Fitting an antibody to a UBL3-like protein from Trapa

How does an antibody hold a surface where greasy side chains lie among charged ones? The UBL3-like ubiquitin domain-containing protein from Trapa offers isoleucines on its strands and phenylalanines at its tail, with arginines, lysines and aspartates close by. A binder must cover the nonpolar groups without stranding the charges.

Nothing here was measured, and every structure and outcome is a computed prediction.

The target sequence: MASRAVQDQLKIKFRLADGSDIGPKLFPMATSVTALKESVLAELPKGNDDGPKTTKDVKLICSGRILKNHQTVADCQSRLCGVPGGATTMHVIIRPAFARGMDFF

The starting antibody Fv: VH: QVQLVQSGAEVKKPGSSVKVSCKASGGIFRLYIFSWVRQAPGQGLEWMGGIFPLRGTINYAQKFQGRVTITADESTSTAYMELSSLRSEDTAVYYCARLGFGDEMEVFWGQGTLVTVSS VL: DIVMTQSPDSLAVSLGERATINCKSSQSLLSKRRRMILLAWYQQKPGQPPKLLIYWGLVLASGVPDRFSGSGSGTDFTLTISSLQAEDVAVYYCQQLFTGVFTFGQGTKVEIK

Residues are numbered sequentially along each chain, and the antibody's are marked heavy or light. Each step is compared with the working design, the best so far.

Heavy Ile33 in CDR-H1 touches target Phe105. Light Leu60 in CDR-L2 lies against target Gly64 and Arg65, with a backbone hydrogen bond to Gly64. Are heavy I33M and light L60H together likely to harm binding? Yes, the prediction is weaker binding. Both new residues keep the old contacts, and the histidine adds a hydrogen bond to the Gly64 backbone, but heavy Trp47 loses touch with target Phe105. Either mutation could be responsible.

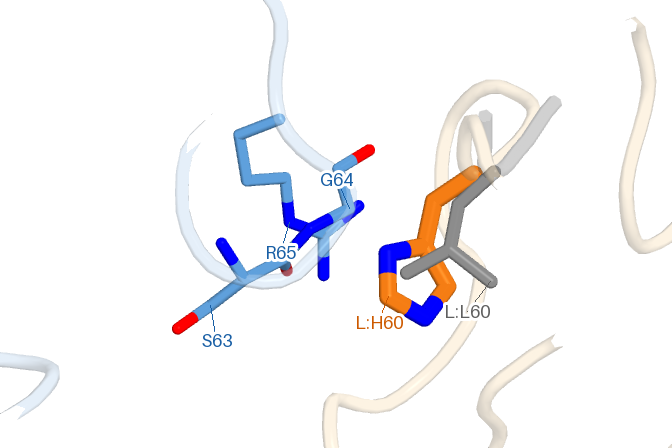
Light L60H beside target Ser63, Gly64 and Arg65, with the old side chain gray, the new one orange and target residues blue. Here and below, any dashes link polar atoms that lie close in one sampled model; the text goes by what most predictions agree on, which may be fewer bonds.

Light Leu58 in CDR-L2 rests on the target's strand residues Ile61 and His91. Would you expect light L58F to help the binder engage? No, it should hinder engagement. The phenylalanine keeps both partners and also reaches target Ile93, so lost contacts do not explain the result. Perhaps a rigid ring fits these strands less comfortably than leucine.

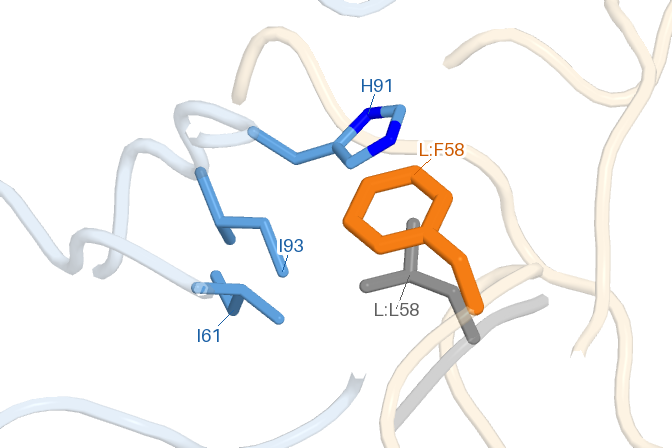
Light L58F with target Ile61, His91 and Ile93.

Heavy Asp103 in CDR-H3 holds target Lys59 through a salt bridge and a backbone hydrogen bond. Suppose heavy D103N were introduced with light L60A, which shortens the leucine beside target Gly64 and Arg65. What would happen to binding? It would probably weaken greatly. The backbone hydrogen bonds survive at both positions, but neutral asparagine gives up the salt bridge and alanine gives up the packing. Both losses could matter.

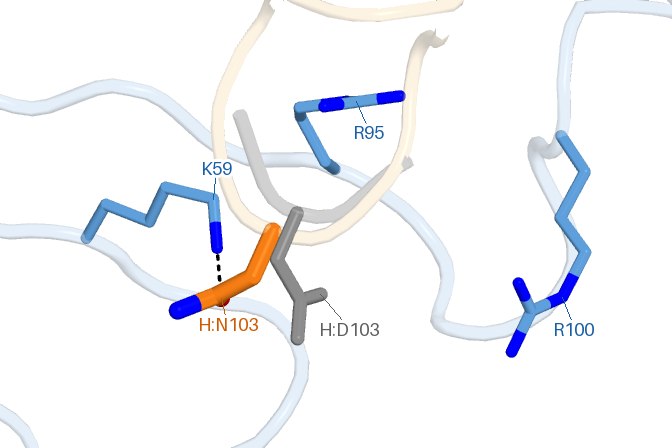
Heavy D103N with target Lys59, Arg95 and Arg100.

Light Trp56 in CDR-L2 spreads across target Lys59, Ile93 and Arg95. Is light W56G likely to be harmful when paired with light L60F, at the contact with target Gly64 and Arg65? Yes, it is predicted to be very harmful. The complex cannot be modelled reliably, so there are no new contacts to read. Removing a broad ring plausibly leaves a gap, but the pair does not isolate that effect.

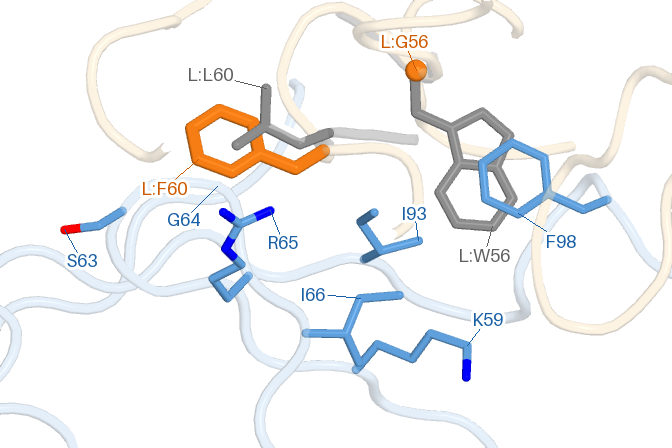
Light W56G and L60F with target Lys59, Ser63, Gly64, Arg65, Ile66, Ile93 and Phe98.

Would you expect light L60G alone, which removes the side chain lying on target Gly64 and Arg65, to help engagement? No, it should hinder it severely. The backbone hydrogen bond to Gly64 remains, while the packing disappears. That bond seems insufficient by itself, and glycine may also loosen the antibody loop.

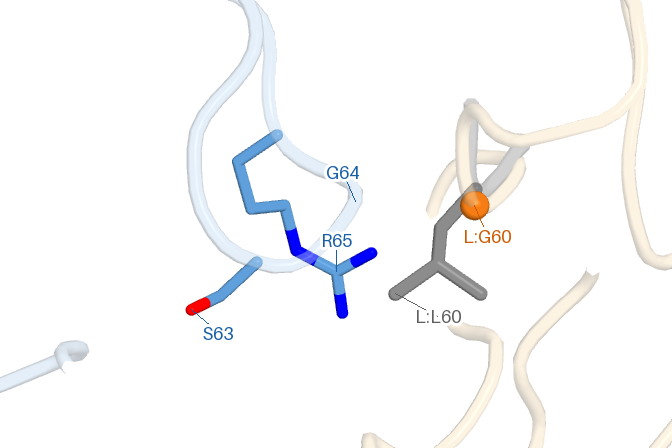
Light L60G with target Ser63, Gly64 and Arg65.

Heavy Leu99 in CDR-H3 has no lasting contact with the target. Suppose heavy L99T were combined with heavy I33M, next to target Phe105. How would binding respond? Probably with little change, and the pair is not kept. Threonine makes no lasting contact either, methionine still touches Phe105, and heavy Trp47 again loses that partner. This suggests, without proving, that light L60H caused the setback in the first step.

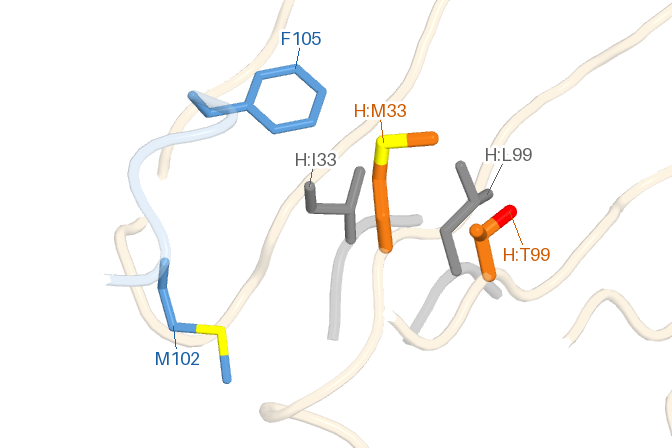
Heavy I33M and L99T with target Met102 and Phe105.

Heavy Glu104 in CDR-H3 lies against target Ile66, and light Arg35 in CDR-L1 against target Ile94. Are heavy E104I and light R35F likely to harm binding? No, they are likely neutral together, and neither is carried forward. The phenylalanine covers target Leu16 and Leu44 as well as Ile94, and light Arg34 gains a backbone hydrogen bond to Ile94. The new isoleucine, however, only grazes Ile66. A gain at one position may be cancelling a loss at the other.

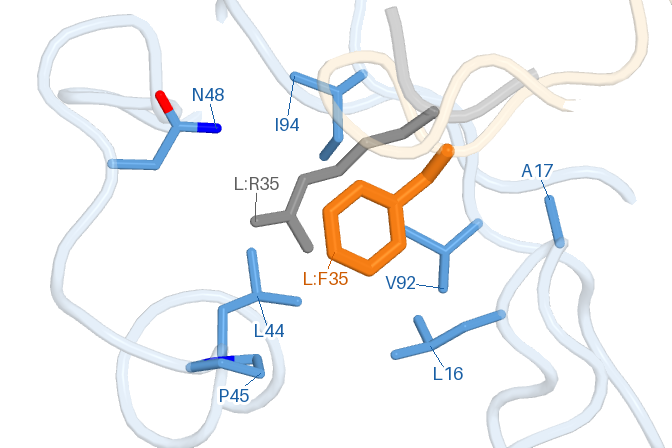
Light R35F with target Leu16, Ala17, Leu44, Pro45, Asn48, Val92 and Ile94.

Would you expect light L60F on its own, a ring in place of the leucine on target Gly64 and Arg65, to help? No, engagement should be much poorer. The packing and backbone hydrogen bond persist, and light Arg34 again bonds to the backbone of target Ile94, so the contacts do not explain the drop. Since glycine also fares badly, this loop may need leucine's particular size and shape. The result also means that the earlier paired loss cannot be pinned on light W56G.

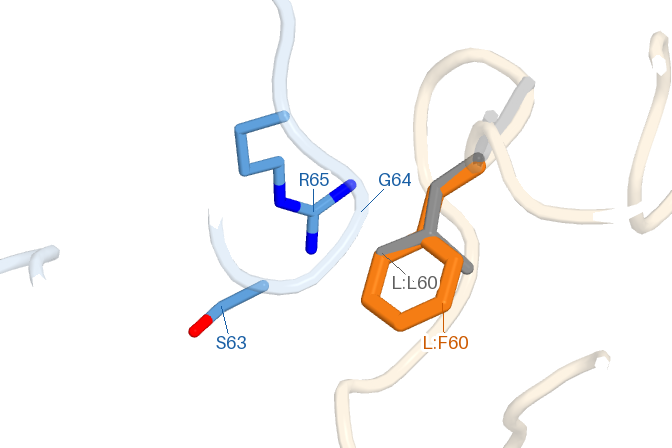
Light L60F with target Ser63, Gly64 and Arg65.

Heavy Thr57 in CDR-H2 touches target Phe105. Light Arg34 in CDR-L1 lies on target Asp103 and Phe104, forming a salt bridge with the aspartate. Suppose heavy T57R and light R34H were introduced. What would binding do? It would probably stay about the same, so the working design stands. The new arginine keeps its hold on Phe105 and hydrogen bonds to that residue's backbone, while the histidine retains only a hydrogen bond to target Asp103. These changes may offset each other, or both may be minor.

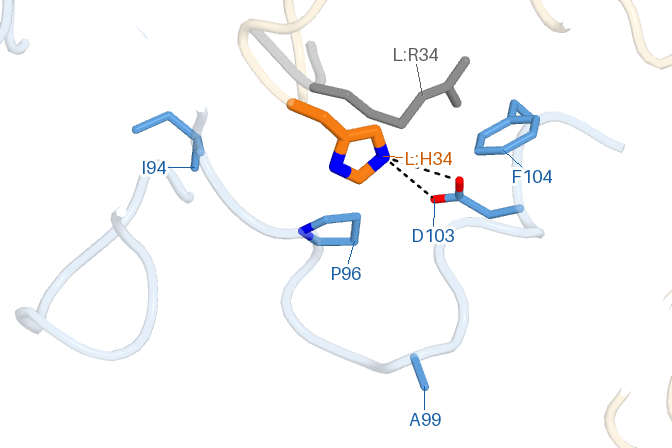
Light R34H with target Ile94, Pro96, Ala99, Asp103 and Phe104.

Heavy Phe52 in CDR-H2 covers target Met102 and Phe105. Is heavy F52W likely to be harmful alongside light R34L, which replaces the arginine paired with target Asp103? No, the pair is likely neutral, and it is set aside. Tryptophan covers the same residues as phenylalanine, while leucine loses the salt bridge and merely brushes target Ile94 and Arg95. That bridge appears dispensable, unless the partner mutation compensates each time.

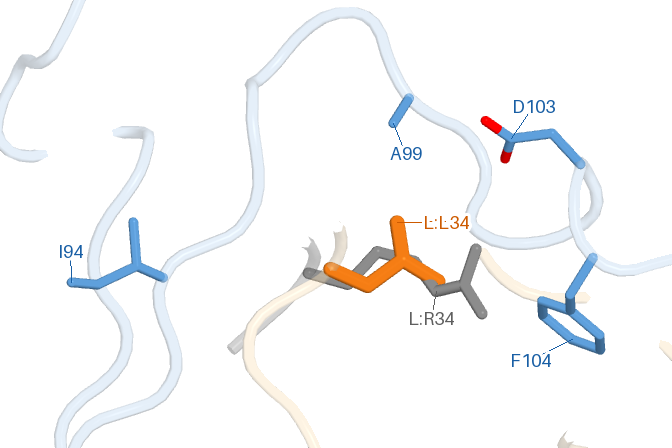
Light R34L with target Ile94, Ala99, Asp103 and Phe104.

Heavy Gly100 in CDR-H3 makes no consistent target contact. Would you expect heavy G100A to help, together with light L60S beside target Gly64 and Arg65? No, the pair should hinder engagement. Alanine finds no partner. Serine keeps the backbone bond to Gly64 but trades the packing for a hydrogen bond to Arg65. That trade is the likelier cause, given the other results at light position 60, though it is not isolated.

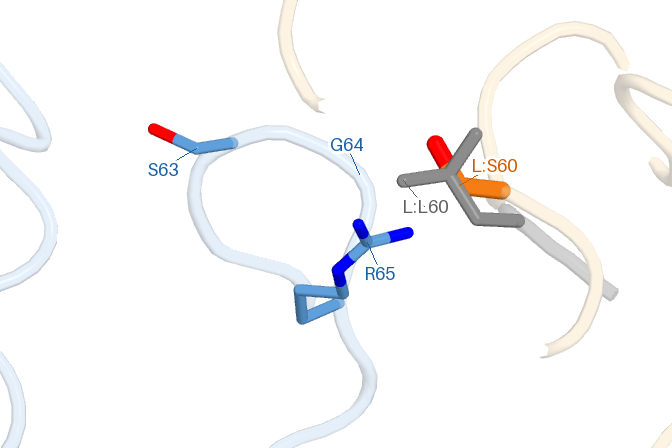
Light L60S with target Ser63, Gly64 and Arg65.

Suppose light R35Y alone replaced the arginine resting on target Ile94. What would happen to binding? It would likely improve, and this becomes the working design. Tyrosine spans target Leu16, Asp18, Leu44 and Ile94. Light Arg34 gains the backbone bond to Ile94 and touches target Pro96, and light Leu97 meets target Phe104, although heavy Gly102 loses its backbone bond to target Arg95. A ring probably suits this largely nonpolar patch better than a charged chain. The earlier phenylalanine may have lacked a useful hydroxyl, or its benefit may have been masked by heavy E104I.

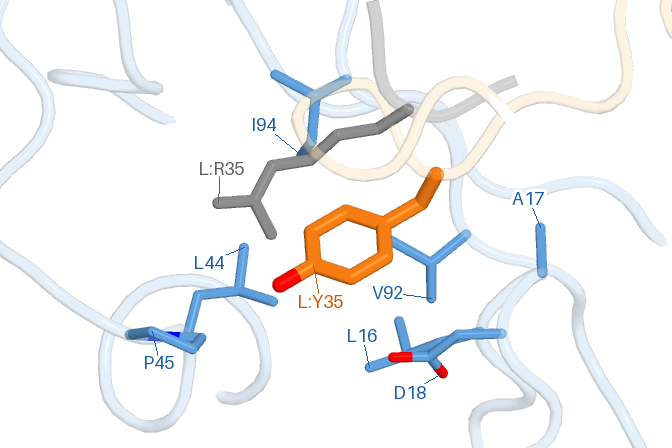
Light R35Y with target Leu16, Ala17, Asp18, Leu44, Pro45, Val92 and Ile94.

Light Val59 in CDR-L2 sits against target Ile61 and Ile66. Is light V59L likely to harm binding? Yes, it is likely harmful. Leucine keeps both contacts and adds target Ile93, but light Leu97 parts from target Phe104. The longer side chain may nudge the antibody out of its seat.

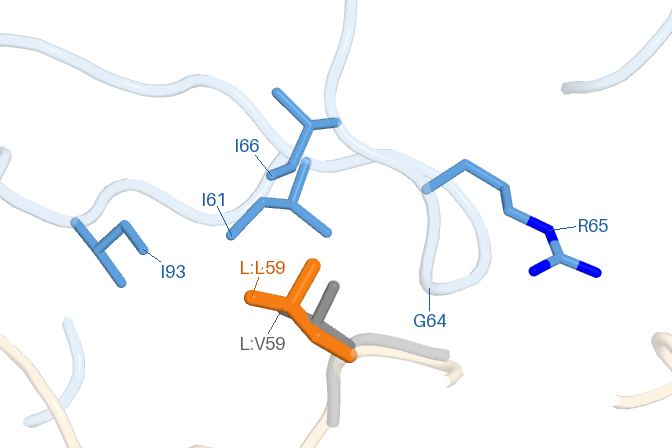
Light V59L with target Ile61, Gly64, Arg65, Ile66 and Ile93.

Heavy Gly50 in CDR-H2 only skims target Phe105, while light Phe102 in CDR-L3 presses on target Phe104 and Phe105. Would you expect heavy G50N with light F102Q to help? No, engagement should suffer. Asparagine reaches Phe105, but glutamine keeps only a faint touch on Phe104. Heavy Trp47, heavy Phe101 and light Met36 also lose packing against the target's tail. Heavy Asp103 gains a salt bridge to target Arg100 and heavy Gly102 regains its bond to target Arg95, apparently too little to compensate. Polar amides probably make a poor lining for the tail's aromatic rings.

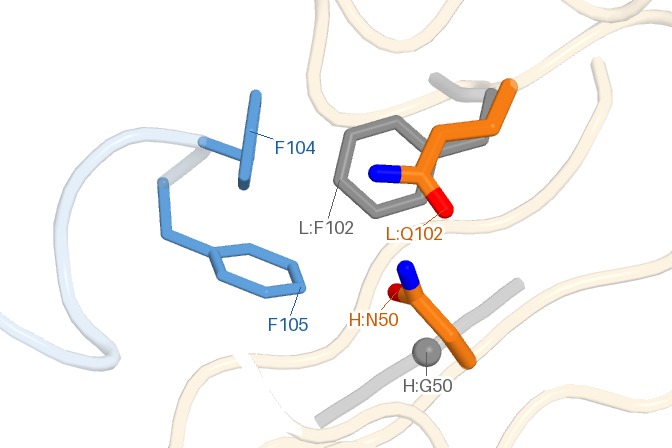
Light F102Q and heavy G50N with target Phe104 and Phe105.

Neither heavy Gly100 nor light Phe98 in CDR-L3 is in steady touch with the target. Suppose heavy G100D and light F98Y were introduced. How would binding change? It would likely improve, and both mutations are kept. The aspartate forms a salt bridge with target Arg100, while the tyrosine stays out of steady contact. The new charge pair is the natural explanation, but an indirect contribution from the tyrosine cannot be excluded.

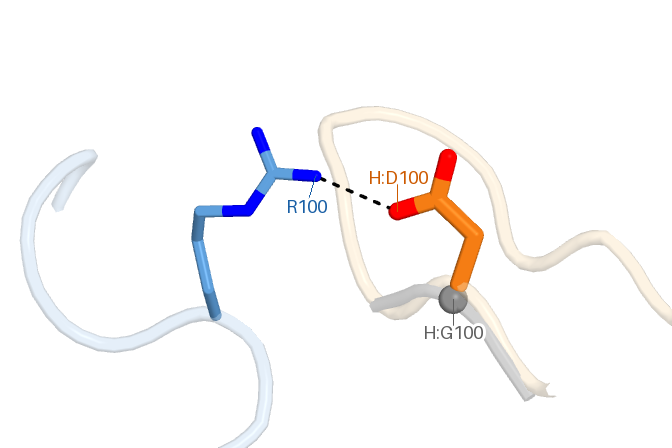
Heavy G100D with target Arg100.

The best design overall carries light R35Y, light F98Y and heavy G100D. It is predicted to bind much better than the starting antibody, with a confidently modelled interface.

Its sequence: VH: QVQLVQSGAEVKKPGSSVKVSCKASGGIFRLYIFSWVRQAPGQGLEWMGGIFPLRGTINYAQKFQGRVTITADESTSTAYMELSSLRSEDTAVYYCARLDFGDEMEVFWGQGTLVTVSS VL: DIVMTQSPDSLAVSLGERATINCKSSQSLLSKRRYMILLAWYQQKPGQPPKLLIYWGLVLASGVPDRFSGSGSGTDFTLTISSLQAEDVAVYYCQQLYTGVFTFGQGTKVEIK

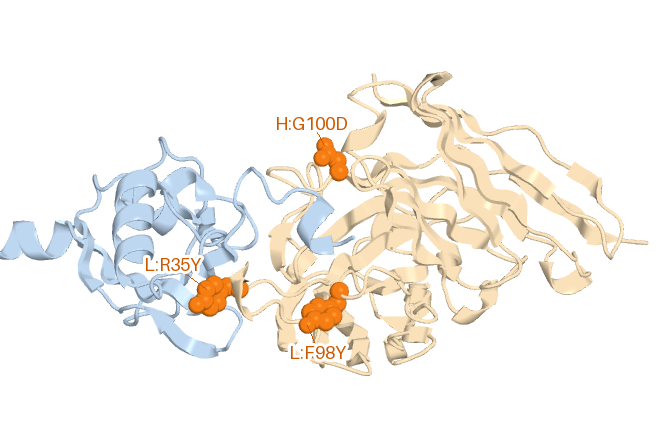
The whole final complex, with the target pale blue, the binder pale orange and side chains that differ from the start as orange spheres.

What does this target want from a binder? The predictions favor tyrosine at light position 35, over the target patch around Leu16, Leu44 and Ile94. They favor nonpolar surroundings for target Phe104 and Phe105, supplied by residues such as light Phe102, heavy Phe52 and heavy Phe101. Acids appear to suit the target's basic residues, with heavy Asp100 facing Arg100 and heavy Asp103 facing Lys59, though neither was tested alone.

Along CDR-L2, the predictions favor the existing fit: light Leu58 and Val59 on the target's strands, light Leu60 against target Gly64 and Arg65, and, less certainly, light Trp56 over target Ile93 and Arg95. Light position 34 seems more forgiving. The changes to avoid are extra bulk at light positions 58 and 59, any of the tested replacements for light Leu60, and probably polar amides around the tail's phenylalanines, even when they bring a new contact.